Student: What is the target, and where is its binding site?

Tutor: It is CopZ, a bacterial copper chaperone. The site spans two helical stretches and adjoining loops, mixing acidic side chains with small hydrophobic ones.

Student: Here is the target sequence: MKKILYVEGMVCNNCVSHVTEALLEIDGVAGADVVLEPKTATVTLEKEIADEVLKAAVVEAGYDVTVVQNA

The starting binder is an antibody Fv: VH: QVQLKQSGAELVRPGASVKLSCKASGYNITLYDINWLKKRPGQGLEWIARISPGDGKTYYNENFKDKATLTAEKSSSNVYMQLSSLTSEDSAVYFCARTLAAGLTKGGGIFRVWGTGTTVTVSS VL: DIVMTQSQKFMSTSGGDRVSITCKTSQNVNNRVAWFQQKPGQSPKLLIYSASNRHTGVSDRFTGSGSGTEFIFTISYAQSEDLADYFCHQSYSTPFTFGAGTKLELK

This is the structural model for those sequences.
């Protein structure tokens, strides 16, 4: 199961690493593919995880999430 | 605005109890834990305990399990810490601080948001 | 409990110099170390997390490095507003523990 997060505020590779680390630390996230263009994080989920949990992790890393979509 | 607002200073007698409050605002309180920490002059901060306001689950530092009791009032977004059997060793500034809930993440324990602090003075 | 040791209780600066503070841990904590600044009468402020990541809004004059058991916090151009207490913290395991702090003072 995959979800796509649209992330505001990522401007460099350090930003990508921070978001990736934050998402991978969530229980049930098996993978996180974070890219600067088009500023998305694609997460692979092992179980049902609420969108607001994924958003909270990214916000804790210092970035905003505008949209969460099913992939 | 994310805020943790703490109750005012307390002057208390030895042997008494005191209940400190931490009011959370500006965020979904069910996604985060509230932690309590103690700061005495010349010493490092000490982590006391945390509570998940969403389900009321608590986890205590062993050194404080007989001293501190955490409760949450979800409807008012308040978290409380009661300190019992006060001695001069309990005189300190107490902070609340939030972390992403331990049940949601392996990477918790990063204190990004702090309360304003509450000074407790235990007089002899 | 994991002991966090800051061997320097005080550090002095004349302004504009580089200041480095070391934190040693009693066991491997991977990269799970944070650095905080605290000024009198204020709450701690997070500067660095995960050993080297700057928190949002923190000046690039503040850097962190290290892993395992030895961590270094550096101020590249110390300024008067940097006069404060600085301490490390581990989030590797509970109970979370903190260094006793290093006070940065003016020479």
């Amino acid at each position: 199961m995959k979800k796509i997060l649209y992330v505001e505020g990522m401007v460099c590779n350090n930003c990508v690493s921070h978001v990736t680390e934050a998402l991978l630390e969530i229980d049930g996230v098996a993978g996180a593919d974070v890219v600067l263009e088009p500023k998305t994080a694609t997460v692979t989920l092992e179980k049902e995880i609420a969108d607001e949990v994924l958003k909270a992790a990214v916000v804790e890393a210092g970035y905003d999430v505008t949209v969460v979509q099913n992939a | 605005q994310v805020q943790l607002k703490q109750s005012g200073a307390e002057l208390v007698r030895p042997g008494a109890s005191v209940k400190l409050s931490c009011k959370a605002s500006g965020y979904n309180i069910t996604l985060y834990d509230i932690n309590w920490l103690k700061k005495r002059p010349g010493q490092g901060l000490e982590w006391i305990a945390r509570i998940s306001p969403g389900d009321g689950k608590t986890y205590y530092n062993e050194n404080f399990k007989d001293k501190a009791t955490l409760t949450a009032e979800k409807s008012s977004s308040n978290v409380y810490m009661q300190l019992s059997s006060l001695t001069s060793e309990d005189s300190a500034v107490y902070f609340c601080a939030r972390t992403l809930a331990a049940g949601l993440t392996k990477g918790g324990g990063i204190f990004r948001v702090w309360g304003t602090g509450t000074t407790v003075t235990v007089s002899s | 409990d994991i002991v966090m040791t800051q061997s320097q209780k005080f550090m002095s600066t004349s302004g504009g110099d580089r200041v480095s503070i070391t934190c040693k841990t009693s066991q491997n904590v991977n990269n799970r170390v944070a650095w905080f600044q605290q000024k009198p009468g204020q709450s701690p402020k997070l500067l660095i997390y995960s050993a080297s990541n700057r928190h949002t809004g923190v000046s690039d004059r503040f850097t962190g490095s290290g892993s395992g058991t030895e961590f270094i916090f550096t101020i590249s151009y110390a300024q008067s507003e940097d006069l404060a207490d600085y301490f490390c913290h581990q989030s590797y395991s509970t109970p979370f523990t903190f260094g006793a702090g290093t006070k940065l003072e003016l020479k």

Tutor: All structures here are predicted, and the binding outcomes are computed from their interfaces, not measured. Binder residues are labelled heavy or light and numbered sequentially along each chain; all others are the target's. Each design modifies the best one so far, the template.

Student: Heavy Asn28 hydrogen-bonds to Glu52, heavy Thr105 to the Glu25 backbone, and heavy Arg112 forms a salt bridge with Glu60. With arginine, valine and histidine in their respective places, how would the binder fare?

Tutor: Likely worse than the template. The prediction settles on no reliable arrangement. Histidine is shorter than arginine and mostly uncharged, so it may forfeit the salt bridge, though any of these changes could contribute.

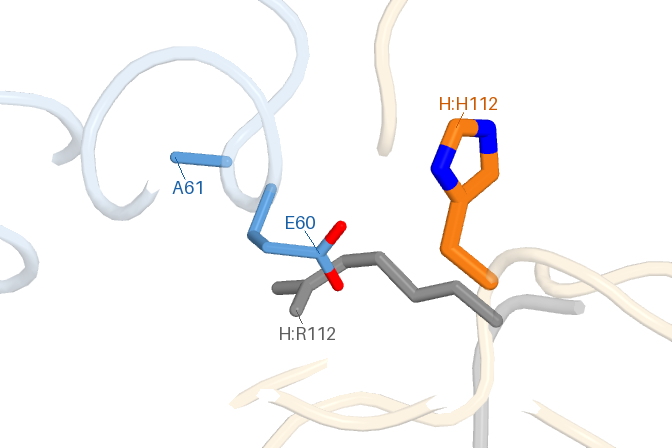
Histidine in place of heavy Arg112 near Glu60 and Ala61, with the old side chain gray, the new orange and target residues blue. Throughout, dashed lines are the polar contacts of just the one model drawn; a bond that most other predictions lack is treated as absent in the text.

Student: Good or bad for binding: glutamine in place of heavy Arg112, the Glu60 partner, and isoleucine in place of light Asn31, which hydrogen-bonds to Glu21?

Tutor: Very bad, by prediction, and the binder's placement is uncertain. Glutamine lacks the charge and isoleucine's side chain cannot hydrogen-bond, so both glutamates probably lose a partner.

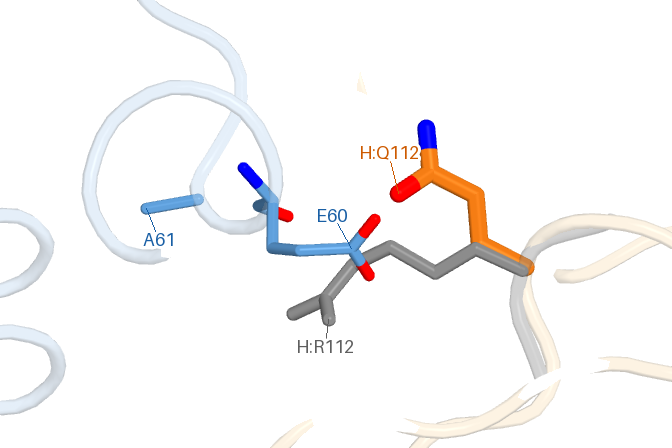
Glutamine in place of heavy Arg112, overlaid on the template's pose near Glu60 and Ala61.

Student: Heavy Gly103 grazes Asp27, and heavy Thr105 bonds to the Glu25 backbone. Do serine and isoleucine in their respective places improve or worsen binding?

Tutor: They improve predicted binding, and this becomes the template. Heavy Ile105 rests against Glu25, while heavy Ser103 makes no lasting contact. Heavy Lys106 gains a hydrogen bond to the Leu24 backbone and contact with Ile26 and Asp27. The pair may seat their loop, heavy CDR3, more snugly, but neither earns the credit alone.

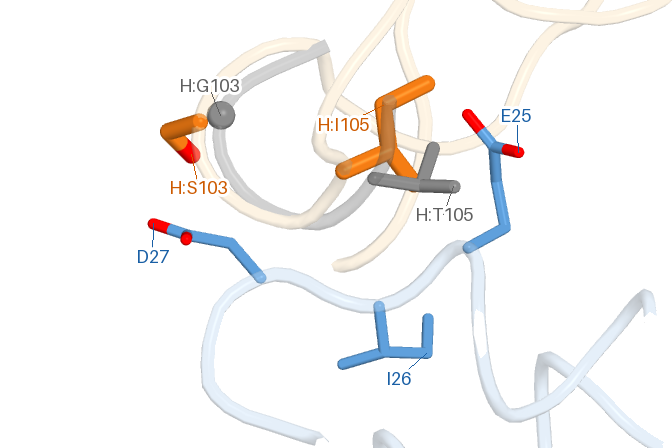
Isoleucine in place of heavy Thr105 and serine in place of heavy Gly103, with Glu25, Ile26 and Asp27.

Student: Heavy Gly107 bonds to Glu25 through its own backbone; light His55 has no stable contact. Will the target be bound less tightly with histidine in place of that glycine and tyrosine in place of light His55?

Tutor: No, about equally tightly in the model, so the template stays. Heavy His107 keeps the bond and leans on Glu25, and light Tyr55 reaches Gly62. Losses elsewhere, including heavy Tyr32's contact with Glu60, may offset the gains.

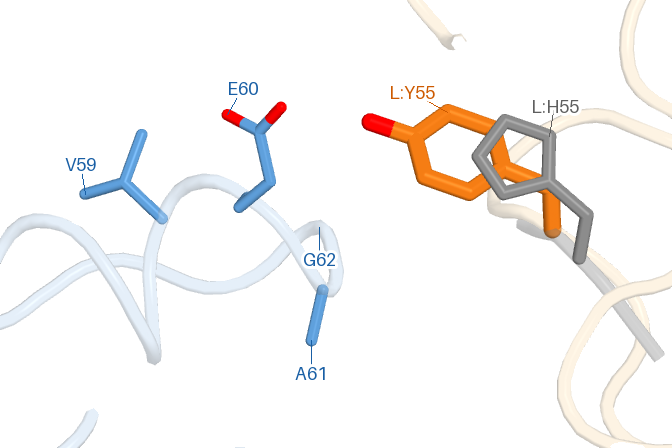
Tyrosine in place of light His55, with Val59 through Gly62.

Student: Heavy Asn28 now brushes Glu52. Heavy Leu104 lies against Val53 and pairs backbones with Asp27. Does aspartate in place of each, plus alanine in place of the Glu25-bonding heavy Gly107, hurt binding?

Tutor: Yes, predicted binding suffers greatly, with no dependable docking. Added negative charges plausibly repel this acidic surface, and aspartate is a poor partner for hydrophobic Val53.

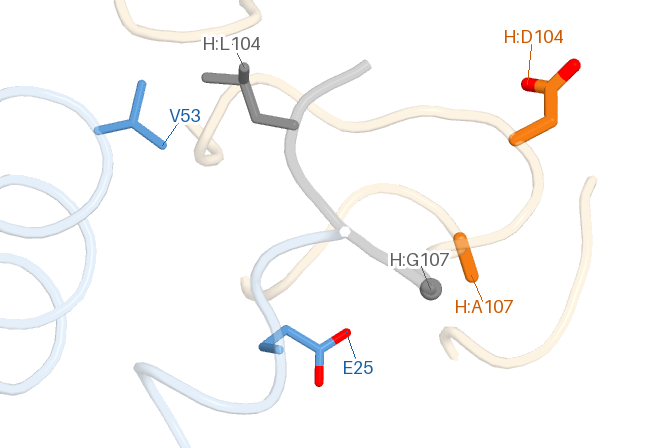
Aspartate in place of heavy Leu104 and alanine in place of heavy Gly107, overlaid on the template's pose near Glu25 and Val53.

Student: Heavy Leu31 touches Glu52, heavy Leu104 touches Val53, and heavy Gly108 has no regular partner. How does a design with proline, valine and proline in their respective places stack up?

Tutor: Behind the template, as computed. Heavy Pro31 meets Val53 and Ala56, heavy Val104 keeps leucine's contacts, and heavy Pro108 stays unengaged. These contacts don't explain the drop; perhaps the prolines constrain the loops unfavorably.

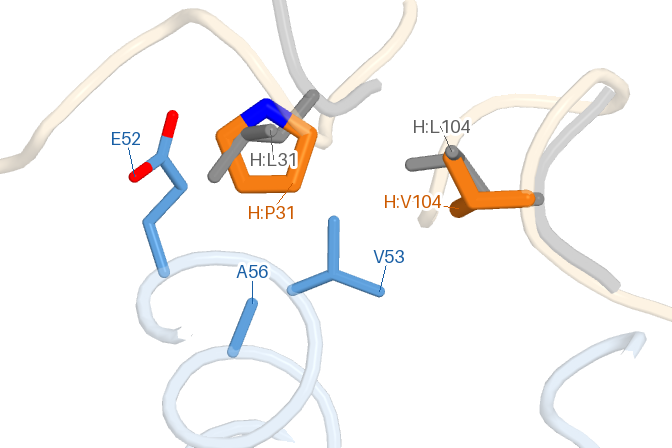
Valine in place of heavy Leu104 and proline in place of heavy Leu31, with Glu52, Val53 and Ala56.

Student: Heavy Lys106 bonds to the backbones of Leu24, Glu25 and Val29 and lies along Glu25 through Asp27. How would the binder fare with arginine there, arginine in place of heavy Gly107 beside Glu25, and tyrosine in place of heavy Leu31 beside Glu52?

Tutor: Likely worse. Heavy Tyr31 adds contact with Val53, but heavy Arg106 loses Val29 and Ile26, and heavy Arg107 only skims Glu25. Despite their suitable charge, the bulky arginines may fit this stretch poorly.

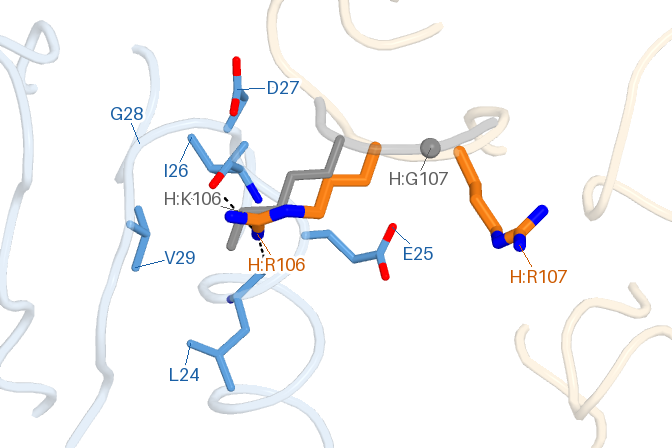
Arginines in place of heavy Lys106 and heavy Gly107, with Leu24 through Val29.

Student: Heavy Arg98 and heavy Arg112 both form salt bridges with Glu60. Good or bad: asparagine and histidine in their respective places, with arginine in place of heavy Leu104 at Val53?

Tutor: Bad, by a large predicted margin, and no trustworthy complex emerges. Glu60 presumably loses both charged partners, while Val53 loses a hydrophobic one.

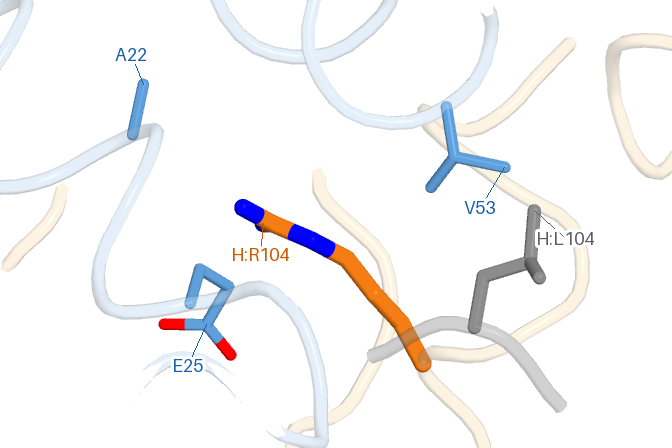
Arginine in place of heavy Leu104, overlaid on the template's pose near Ala22, Glu25 and Val53.

Student: Heavy Ser103 has no persistent contact, and light Arg32 forms a salt bridge with Glu25. Do glycine and lysine in their respective places improve or worsen binding?

Tutor: They worsen it in the prediction. Light Lys32 keeps the bridge and heavy Gly103 holds nothing steadily, so contacts offer no explanation. Glycine might make the loop too flexible.

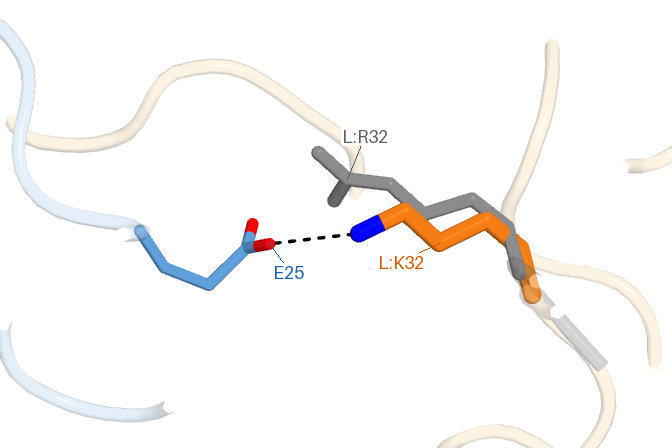
Lysine in place of light Arg32, with Glu25.

Student: Heavy Leu100 rests on Glu60, light Arg32 pairs with Glu25, and light Asn53 touches His18 and hydrogen-bonds to Glu21. Will binding be less tight with phenylalanine, tyrosine and threonine in their respective places?

Tutor: Yes, far less tight, as modelled. Heavy Phe100 spreads over Ala56, Ala57 and Glu60, but light Tyr32 loses the bridge and light Thr53 merely touches Glu21. The extra packing may not repay the combined loss of polar contacts.

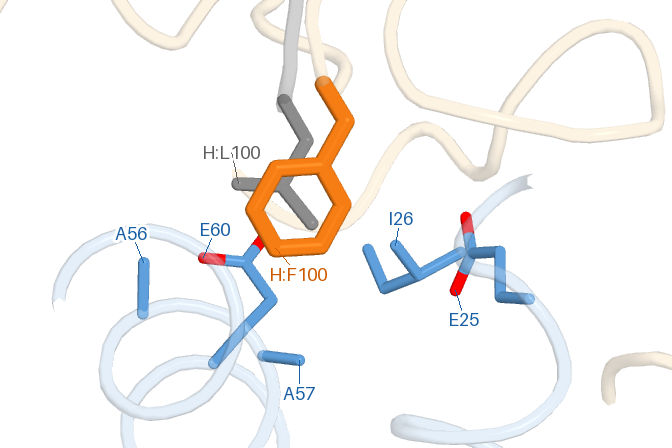
Phenylalanine in place of heavy Leu100, with Ala56, Ala57 and Glu60.

Student: Take proline in place of heavy Leu100 at Glu60, glycine in place of the unengaged light Asn30, and lysine in place of light Arg32 at Glu25. Does that hurt?

Tutor: Yes, it is predicted to hurt badly. Light Lys32 retains the bridge and light Gly30 stays unengaged, but heavy Pro100 hardly reaches Glu60, and heavy Tyr32 slips off it. Proline may both remove packing and distort the loop.

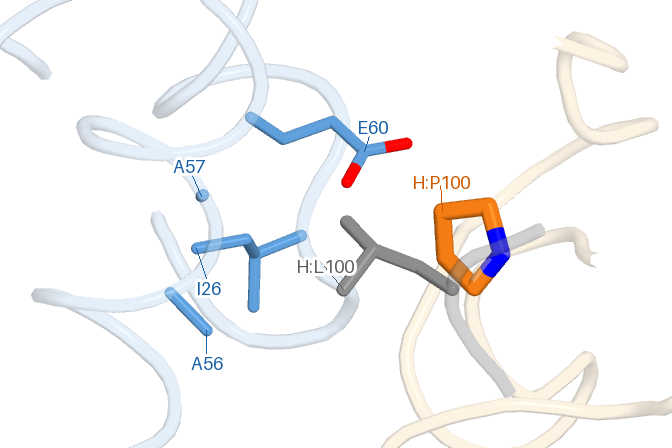
Proline in place of heavy Leu100, with Ile26, Ala56, Ala57 and Glu60.

Student: Heavy Tyr32 touches Glu60, heavy Lys106 grips the backbone around Glu25, and light Arg32 pairs with Glu25's charge. How do phenylalanine, tyrosine and alanine in their respective places compare with the template?

Tutor: Far behind it in predicted binding, with no well-defined placement. One plausible cause is that tyrosine's rigid ring cannot reproduce lysine's hydrogen bonds to backbone oxygens, though that change isn't isolated.

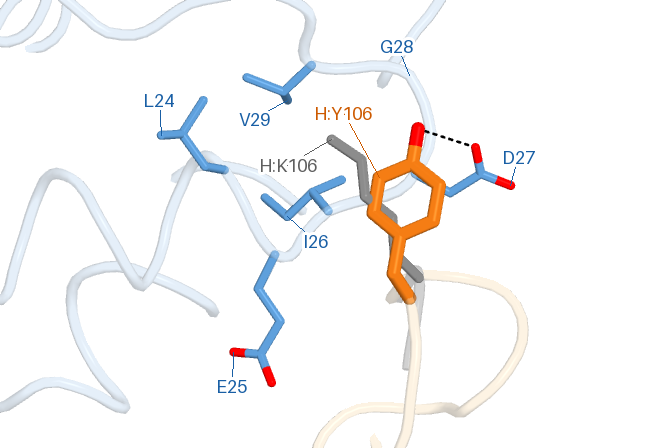
Tyrosine in place of heavy Lys106, with Leu24 through Val29.

Student: Heavy Leu100 contacts Glu60, heavy Leu104 contacts Val53, and light Ser50 just grazes Glu21. Were lysine, tyrosine and arginine to take their respective places, how would the binder fare?

Tutor: Likely far worse. The modelled complex is too uncertain to show contacts. Both leucines may occupy spaces unsuited to charge or extra bulk, however acidic the surroundings.

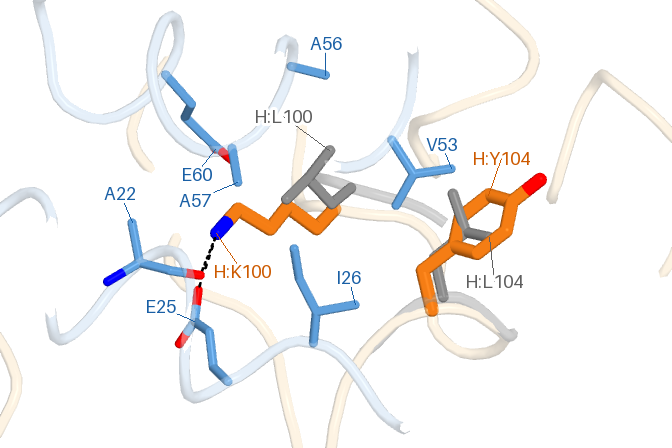
Lysine in place of heavy Leu100 and tyrosine in place of heavy Leu104, with Ile26, Val53, Ala57 and Glu60.

Student: Heavy Ile105 lies against Glu25, and light Arg32 bridges to it. Good or bad: leucine in place of both, with serine in place of heavy Gly108, which has no firm contact?

Tutor: Neither, by prediction, so the template stands. Heavy Leu105 touches Glu25 and Ile26, while heavy Ser108 and light Leu32 make no sustained contact. The salt bridge seems dispensable here, or the added packing compensates.

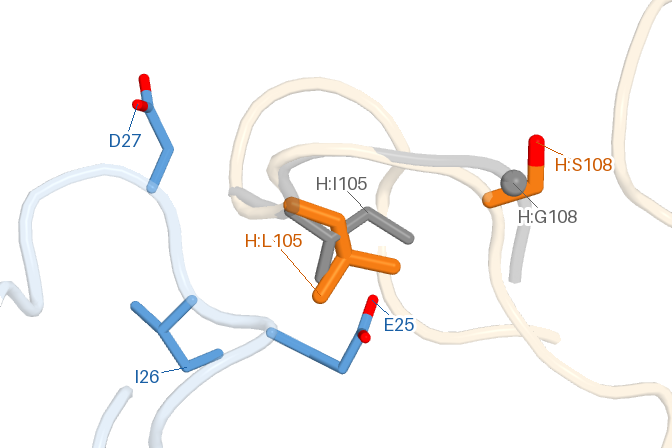
Leucine in place of heavy Ile105 and serine in place of heavy Gly108, with Glu25, Ile26 and Asp27.

Student: Does histidine in place of heavy Gly107, with lysine in place of light Arg32, improve or worsen binding? Both old residues bond to Glu25.

Tutor: Neither; the prediction looks neutral, and the template stays. The backbone bond and salt bridge persist, and heavy His107 adds packing against Glu25, apparently to little effect. Lysine being tolerated here hints that losing heavy Ser103 explains the earlier drop.

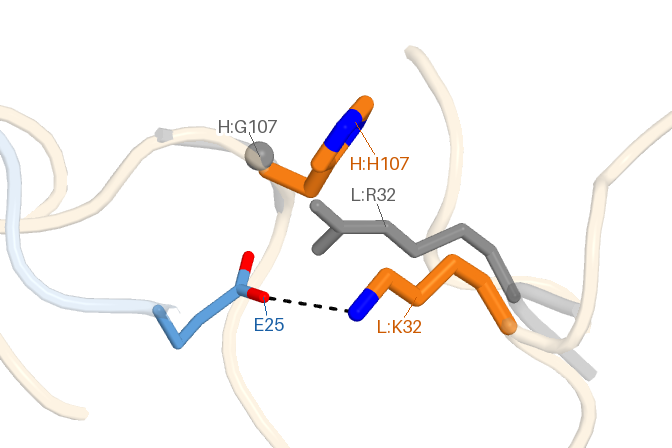
Lysine in place of light Arg32 and histidine in place of heavy Gly107, with Glu25.

Student: Take those Glu25 partners again, with histidine in place of heavy Gly107 and lysine in place of light Arg32, and add tyrosine in place of the unengaged light His55. Will the target be bound less tightly?

Tutor: No, more tightly, as predicted, and this becomes the template. Both Glu25 bonds remain, light Tyr55 settles against Gly62, and light Tyr49 hydrogen-bonds to the Ala61 backbone. Heavy Leu100 gains Ala57 and heavy Ile110 gains Glu60, although heavy Tyr32 leaves Glu60 and heavy Lys106 releases Ile26 and Val29. Histidine with either other change alone looks neutral, so the benefit seems to depend on the combination.

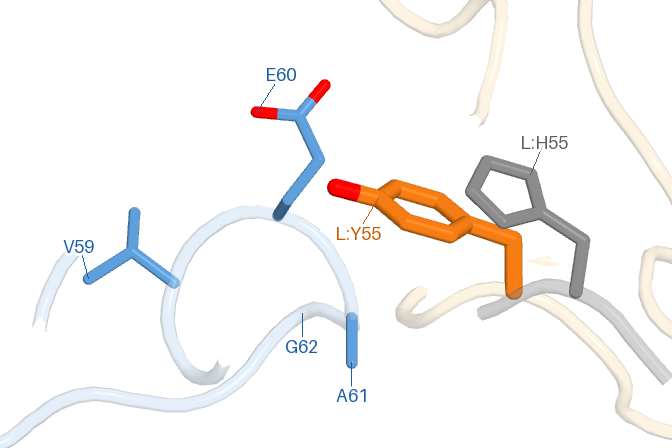
Tyrosine in place of light His55, with Val59, Glu60, Ala61 and Gly62.

Student: Which design is best overall?

Tutor: That one, carrying heavy Ser103, heavy Ile105, heavy His107, light Lys32 and light Tyr55. Its predicted binding is far better than the starting binder's, with moderate confidence in the interface.

Its sequence is: VH: QVQLKQSGAELVRPGASVKLSCKASGYNITLYDINWLKKRPGQGLEWIARISPGDGKTYYNENFKDKATLTAEKSSSNVYMQLSSLTSEDSAVYFCARTLAASLIKHGGIFRVWGTGTTVTVSS VL: DIVMTQSQKFMSTSGGDRVSITCKTSQNVNNKVAWFQQKPGQSPKLLIYSASNRYTGVSDRFTGSGSGTEFIFTISYAQSEDLADYFCHQSYSTPFTFGAGTKLELK

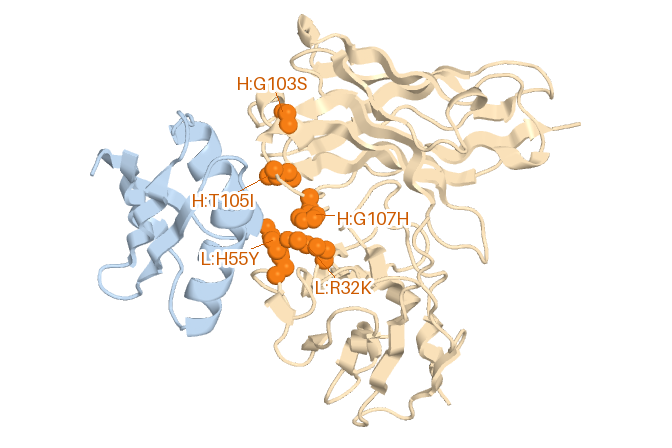
The final complex, with the target pale blue, the binder pale orange and side chains that differ from the start as orange spheres.

Student: What does this target want from a binder?

Tutor: The predictions favor precisely placed positive charge: heavy Arg98 and heavy Arg112 at Glu60, and heavy Lys106 along the backbone of Leu24 and Glu25. They favor aliphatic side chains at heavy 100, 104 and 105, against Ala57, Val53 and Glu25, with backbone pairing to Glu25 and Asp27, perhaps supported by heavy Ser103. Light Asn53 supplies polar contacts to His18 and Glu21, and light Tyr55 at Gly62 is favored alongside heavy His107 and light Lys32.

They disfavor designs that remove the Glu60 salt bridges, add acidic residues, put prolines in the heavy loops, replace heavy Lys106, or put charged or aromatic side chains at heavy 100 and 104. Because the changes come in groups, each single-position preference remains an inference.